Designing a nanobody against a Burkholderiales thioesterase superfamily protein

The target is a thioesterase superfamily protein from Burkholderiales, and the sequence used may be just one domain of it. The site lies near the start of the chain, where a proline-rich loop runs into a short helical stretch. All structures and outcomes described here were computed, and none was measured in an experiment.

Target sequence: MHEFSGGWFWRMHRGELPPPPVSLLLKQRIVRIDLERGELDADFEADASFANPAGHVQGGMLAAMLDALTASVVDATLQAGERVASLSLNVSFLKAAQVGPIQGRAHLVRKGRTVAHAGAELVQGDIAVASATAVCMVVPQAGR

Starting nanobody (VHH): EVQLVESGGGLVQAGGSLRLSCVASGITISNDPMAWYRQPPGNERDWVATILGDNTAYADSVKGRFTVSRDNAKNTLYLQMNSLEPEDTATYYCWDYVNRIWGQGTLVTVSS

Co-folded model of the target and the binder:
């Protein structure tokens, strides 16, 4: 694997930078990275506090996982001095998700110099529970 | 006045242990994500550990040796440092992600 020594994703993955606090909340763990195919898999765990009145994982929390996935697969391709900014996230909720482990899969659709498109899906027990598409902008890291 | 004040630094021999404290005043940090950073002499500030509730993350260089914790009743963040090495010599700072403030720093010197 080629090392991307200055990008935030890789520095966080190598333990040089803190994960974002939201990654701790979601219990996000990167489990596979395949940049040749533009793919990234991560595990999450939906805490009981994520439940809606019906006892299922609140859609907004699934959207947070999907945003993390699409941003991560784009961020993994970036160089030092660049960061990802999400411009849009379109989410489809497919099945009710249960409290507990959730698997995520992300892929690049298209990566230009300034704009990237990514997709992601969440799976629980081999059942797709949500999916998303995202448009991301590649922007300079502010004043460092 | 809002501030974070670190204490507990000092001179310790390699292999020793030290516990740092970061006391918040003027704010309540109980629900905030918090971090420890360190700045070795002549170097940039490096991340050490982060805590949010019961969730923790550690830099690879300190994993297994350092433990971050908090005592909400005392509005205090802790860093337990064990098996200290000379490379751990630095000024240690706490950071509050929500209020975006640093502490003043406490110096840890680890001698051979």
């Amino acid at each position: 694997m080629h090392e991307f020594s200055g990008g935030w994703f890789w520095r966080m993955h190598r333990g040089e930078l803190p994960p974002p606090p939201v990654s701790l909340l979601l219990k996000q763990r990167i489990v596979r990275i395949d940049l040749e195919r533009g793919e990234l898999d991560a595990d999450f765990e939906a805490d009981a506090s994520f439940a809606n009145p019906a006892g299922h994982v609140q859609g907004g929390m699934l959207a947070a996982m999907l945003d993390a996935l699409t941003a991560s697969v784009v961020d993994a391709t970036l160089q030092a001095g660049e960061r990802v900014a999400s411009l849009s996230l379109n989410v489809s909720f497919l099945k009710a998700a249960q409290v507990g482990p959730i698997q995520g899969r992300a892929h690049l659709v298209r990566k230009g110099r300034t704009v990237a498109h990514a997709g992601a899906e969440l799976v629980q027990g081999d059942i797709a529970v949500a999916s998303a598409t995202a448009v991301c902008m590649v922007v300079p890291q502010a004043g460092r | 006045e809002v501030q974070l004040v670190e204490s507990g630094g000092g001179l310790v021999q390699a292999g020793g242990s030290l516990r740092l404290s970061c006391v918040a005043s003027g704010i309540t940090i109980s629900n905030d994500p918090m971090a420890w950073y360190r700045q070795p002499p002549g170097n940039e500030r490096d991340w050490v550990a982060t805590i949010l509730g019961d969730n923790t993350a550690y830099a690879d260089s300190v994993k297994g040796r350092f433990t971050v914790s908090r005592d909400n009743a005392k509005n205090t963040l802790y860093l337990q440092m064990n098996s200290l090495e000379p490379e751990d010599t630095a000024t240690y700072y706490c950071w509050d992600y929500v209020n975006r403030i640093w502490g003043q720093g406490t110096l840890v010197t680890v001698s051979s």

Residues are numbered sequentially along each chain, not by an antibody scheme. In the starting model, the nanobody's framework residue W47 lay across target G15, L17, P18 and P19. From CDR2, A57 rested on target P19, L52 touched P21 and L24, and N55 sat against L24 and hydrogen-bonded to its backbone. P33 in CDR1 and Y97 in CDR3 both met target P21. A script chose each swap and made it in the nanobody on the current lead, the best design up to that point.

The first candidate, Y97A in CDR3, ranked lower than the start. The tyrosine had rested on target P21, and with alanine the nanobody could not be placed reliably. Aromatic rings pair well with proline, and a methyl group probably could not replace that surface.

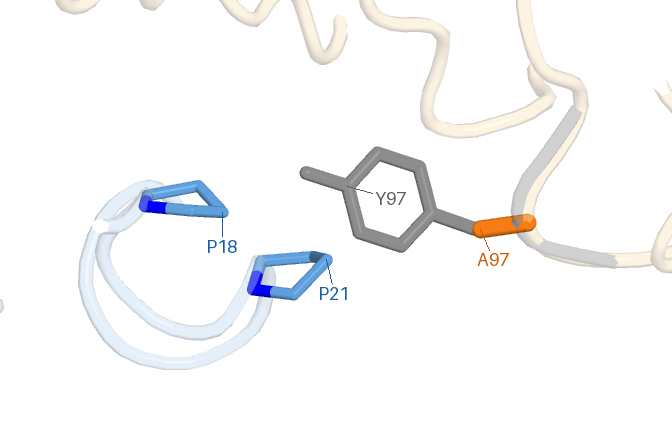
Y97A near target P18 and P21, overlaid on the earlier design's pose, with the old side chain gray, the new one orange and target residues blue. The close-ups each come from a single predicted structure, whose polar contacts are dashed; the description keeps to bonds found in a majority of the models.

L52V in CDR2 was a poorer predicted binder. Leucine had reached target P21 and L24, whereas the valine version had no dependable pose. Valine is also hydrophobic, but may be too short to span the gap.

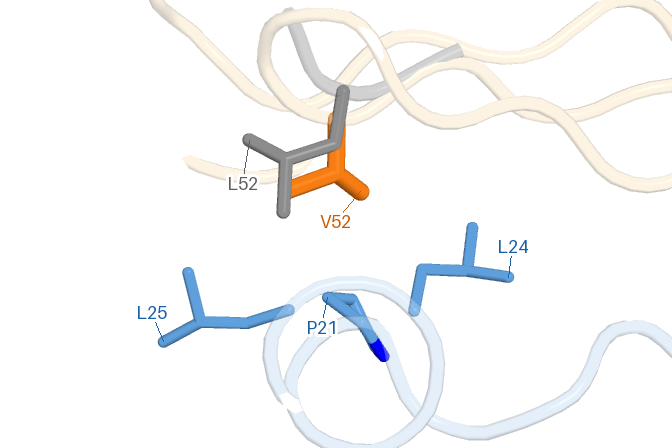
L52V with target P21, L24 and L25.

With T50R, also in CDR2, the modelled interaction got weaker. Threonine had only grazed target P18 and L24, and arginine left the pose uncertain. A long, charged side chain is probably hard to accommodate between those nonpolar residues.

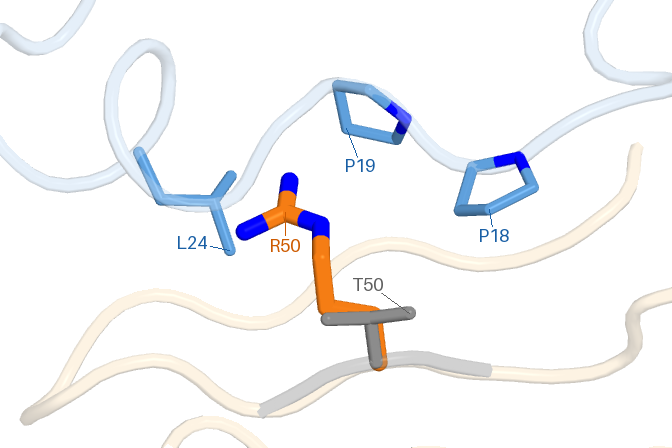
T50R overlaid on the earlier design's pose, beside target P18, P19 and L24.

I51T in CDR2 ranked higher and became the current lead. Isoleucine had made no consistent contact with the target, and threonine only brushed L24. Elsewhere, nanobody D60 gained a backbone-to-backbone hydrogen bond with target G15, while L52 lost its contact with P21. Any benefit therefore looks indirect, perhaps a small change in how CDR2 sat.

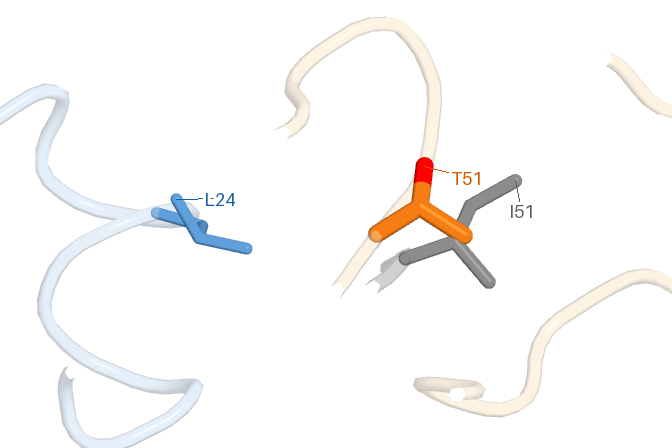
I51T with target L24.

T50E was far inferior by the score. Threonine's faint contacts with target P18 and L24 gave way to a complex that could not be modelled with confidence. Burying a carboxylate is costly, and neither of those side chains offers it a partner.

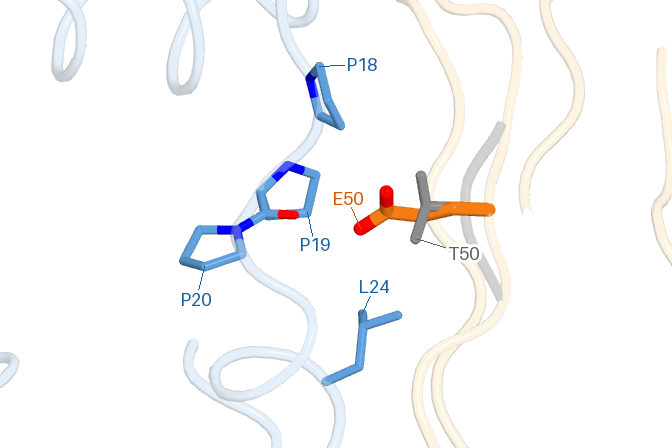
T50E overlaid on the earlier design's pose, near target P18, P19, P20 and L24.

N55E in CDR2 was a better predicted binder and was carried forward with I51T. Asparagine had lain against target L24 and K27 and hydrogen-bonded to the L24 backbone. Glutamate gave up that bond but kept both side contacts. A negative charge near the lysine is a plausible reason for the gain, although this model showed no salt bridge.

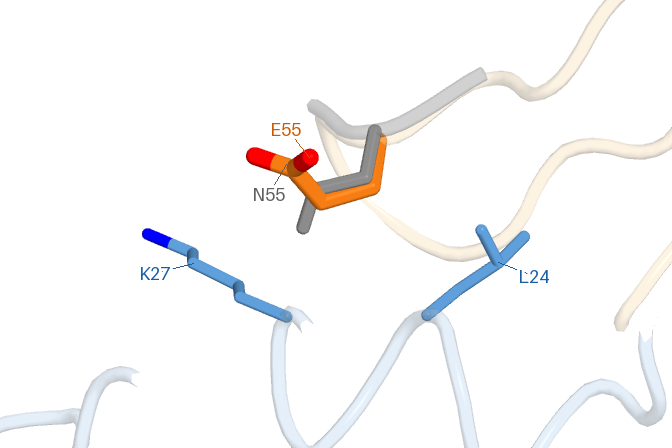
N55E with target L24 and K27.

L52M made the modelled interaction much weaker. In the current lead, L52 nestled against target L24 and L25, but methionine yielded no trustworthy pose. The two are similar in size, so leucine's branched, less flexible shape may be what suited this pair of target leucines.

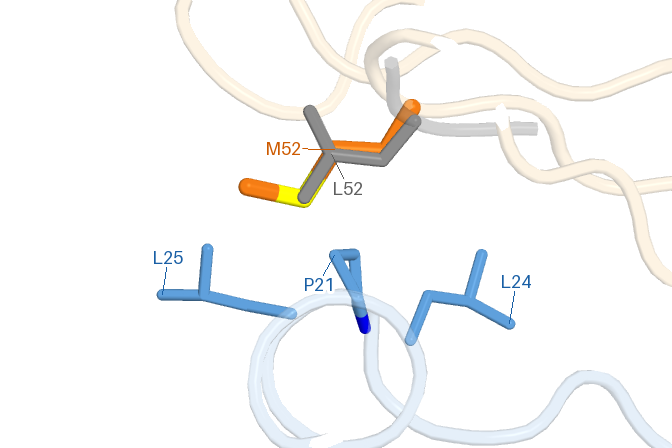
L52M with target P21, L24 and L25.

E55L ranked far lower. Glutamate had touched target L24 and K27, and with leucine the placement became unreliable. A hydrophobic group might seem a natural neighbor for L24, but the swap also removed the charge that complemented K27.

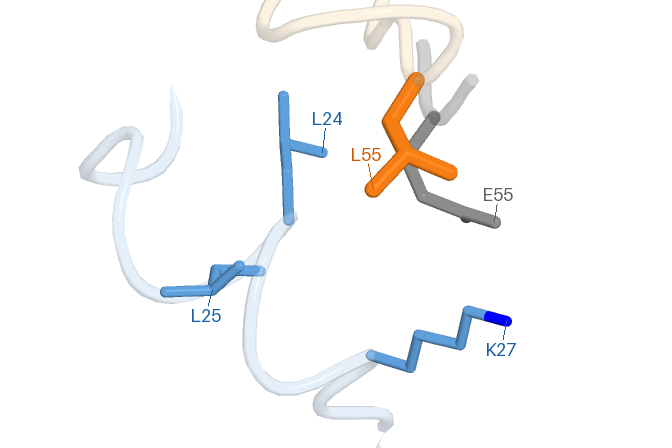
E55L with target L24, L25 and K27.

The candidate with E55Y was a much poorer predicted binder. Tyrosine kept glutamate's contact with target K27 but lost the one with L24. A ring can lie along a lysine side chain, yet here it was apparently no substitute for an acid.

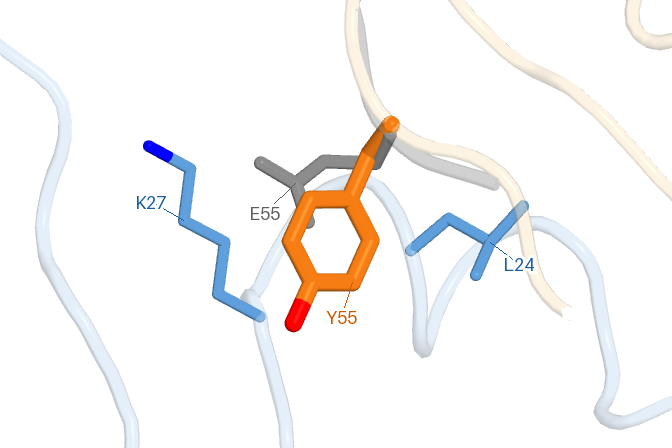
E55Y with target L24 and K27.

T50V ranked far higher, and the current lead became T50V+I51T+N55E. Where threonine had scarcely reached target P18 and L24, valine packed against both. Nanobody W47 also gained a hydrogen bond to the backbone of target G15. Valine has nearly the shape of threonine, with a methyl in place of the hydroxyl, so the gain probably came from making this spot nonpolar without adding bulk.

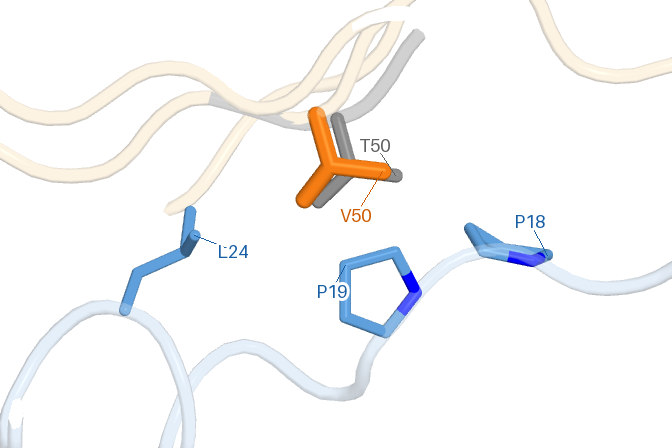
T50V with target P18, P19 and L24.

E55I was inferior by the score. In the new lead, E55 both lay against target K27 and formed a salt bridge with it. Isoleucine touched L24 as well as K27 but could not pair with the charge, and the extra nonpolar contact evidently did not make up the difference.

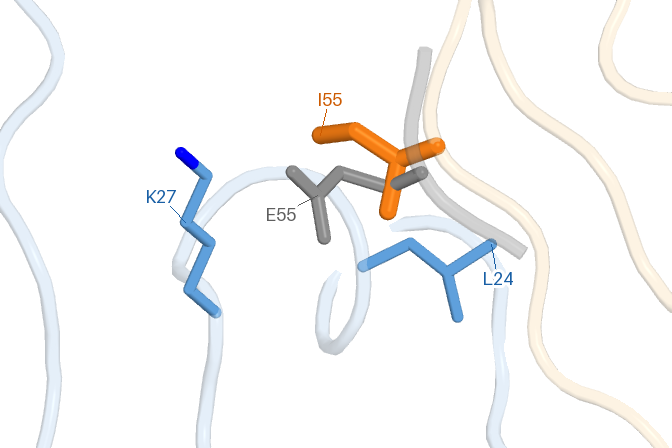
E55I with target L24 and K27.

For L52I, the modelled interaction got weaker. Leucine's contacts with target L24 and L25 became isoleucine contacts with P21 and L24, and nanobody A57 picked up L24. Moving the branch closer to the backbone seems to have traded away L25, which the new contacts did not repay.

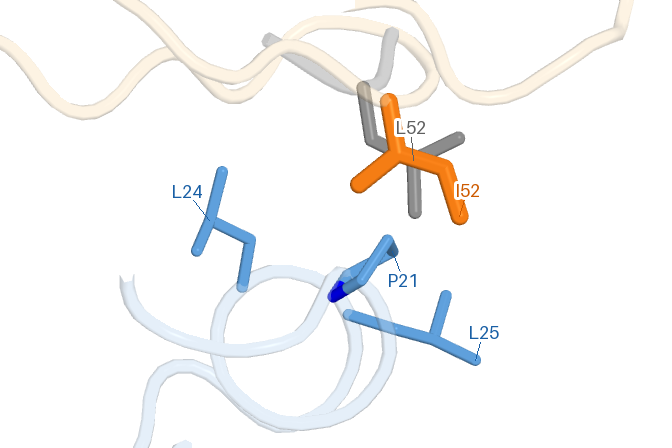
L52I with target P21, L24 and L25.

V50P ranked lower. Valine had bridged target P18 and L24, while proline met P18 and P19 and left L24. Being small and nonpolar was thus not enough. Proline also lacks a backbone NH, which may have disturbed the strand at the base of CDR2.

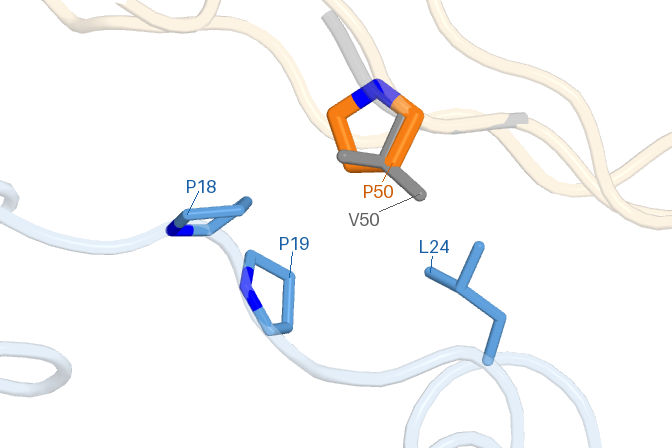
V50P with target P18, P19 and L24.

P33I in CDR1 was a far poorer predicted binder. Both proline and isoleucine sat against target P21, so the contacts do not explain the drop. Proline's compact ring, or its restraint on the loop, may have mattered.

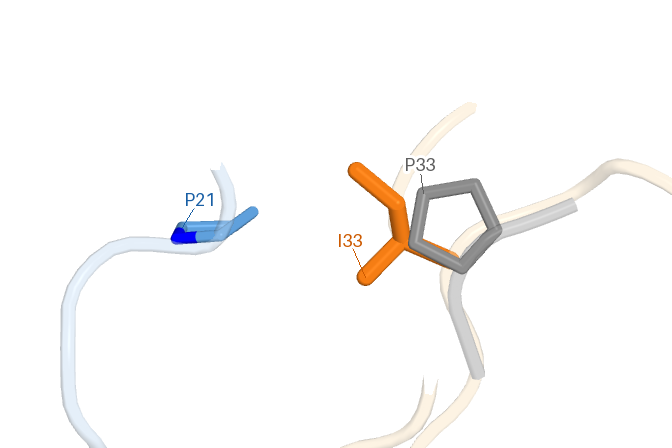
P33I with target P21.

E55W weakened the modelled interaction greatly. Tryptophan still touched target K27, but the salt bridge was gone, the pose moved, and nanobody L52 came away from both L24 and L25. The bulky ring appears to have disrupted neighboring packing as well as removing the charge.

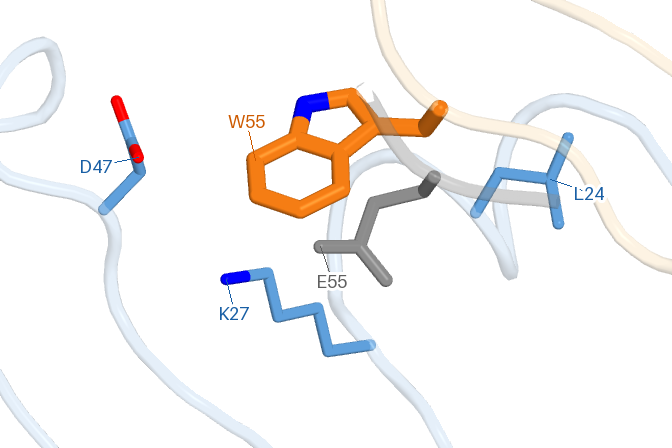
E55W with target L24, K27 and D47.

P33G was inferior by the score. Proline had rested on target P21, whereas glycine made no lasting contact, though nanobody L52 now reached P21. The loss of the ring and a looser CDR1 could both have contributed.

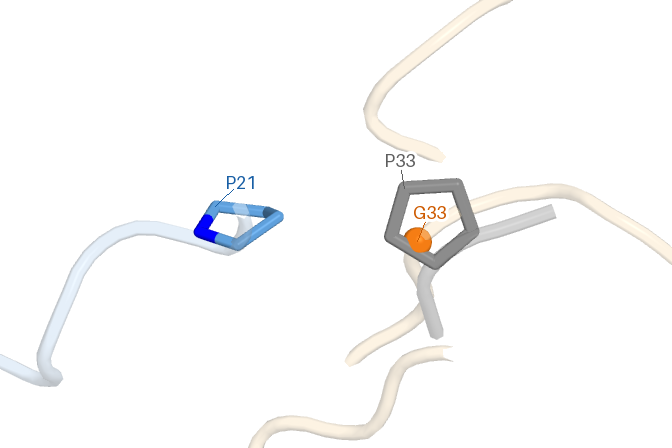
P33G with target P21.

V50Y ranked much lower. Valine had fitted against target P18 and L24, and tyrosine left no reliable pose. The space is probably too tight for an aromatic ring, in keeping with the result for the similarly large arginine.

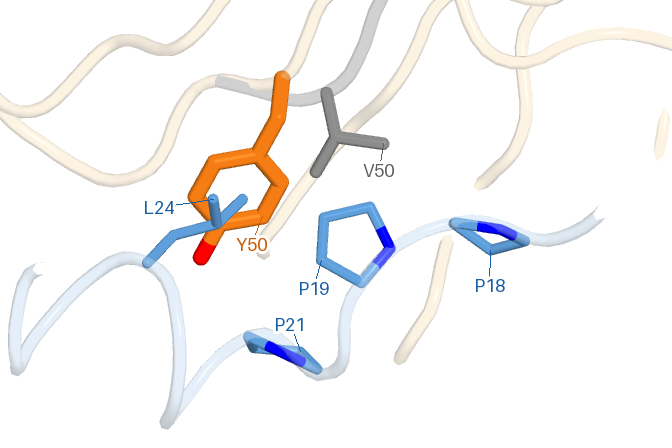
V50Y overlaid on the earlier design's pose, near target P18, P19, P21 and L24.

The best design overall was T50V+I51T+N55E. It ranked far higher than the start, and its interface was predicted with confidence.

Final nanobody: EVQLVESGGGLVQAGGSLRLSCVASGITISNDPMAWYRQPPGNERDWVAVTLGDETAYADSVKGRFTVSRDNAKNTLYLQMNSLEPEDTATYYCWDYVNRIWGQGTLVTVSS

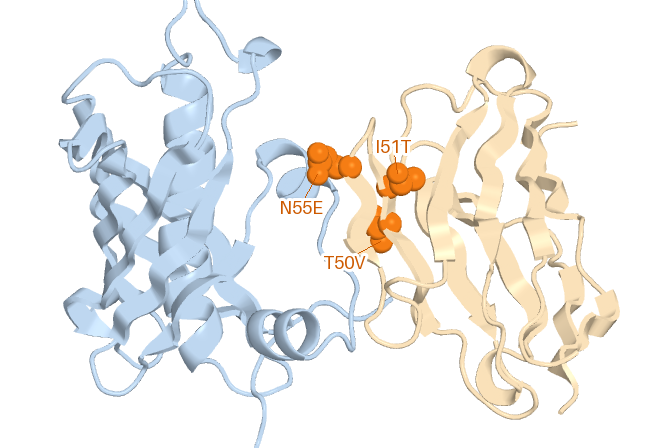
The whole final complex, with the target pale blue, the nanobody pale orange and side chains that differ from the start as orange spheres.

Against this target, the predictions favor a closely fitted nonpolar surface with an acidic residue beside it. Nanobody position 50 does best with a small, branched, nonpolar valine against target P18 and L24, position 52 with leucine against L24 and L25, and position 55 with glutamate paired to K27. P33 and Y97 are worth keeping on target P21, as is T51, whose benefit seems indirect. W47 covers target G15 and L17 to P19, and A57 meets P19, but neither was varied, so their importance is inferred from contacts alone. The predictions disfavor charge, bulk or proline at 50, aliphatic or aromatic replacements for the acid at 55, isoleucine or glycine at 33, alanine at 97, and even conservative changes to the leucine at 52.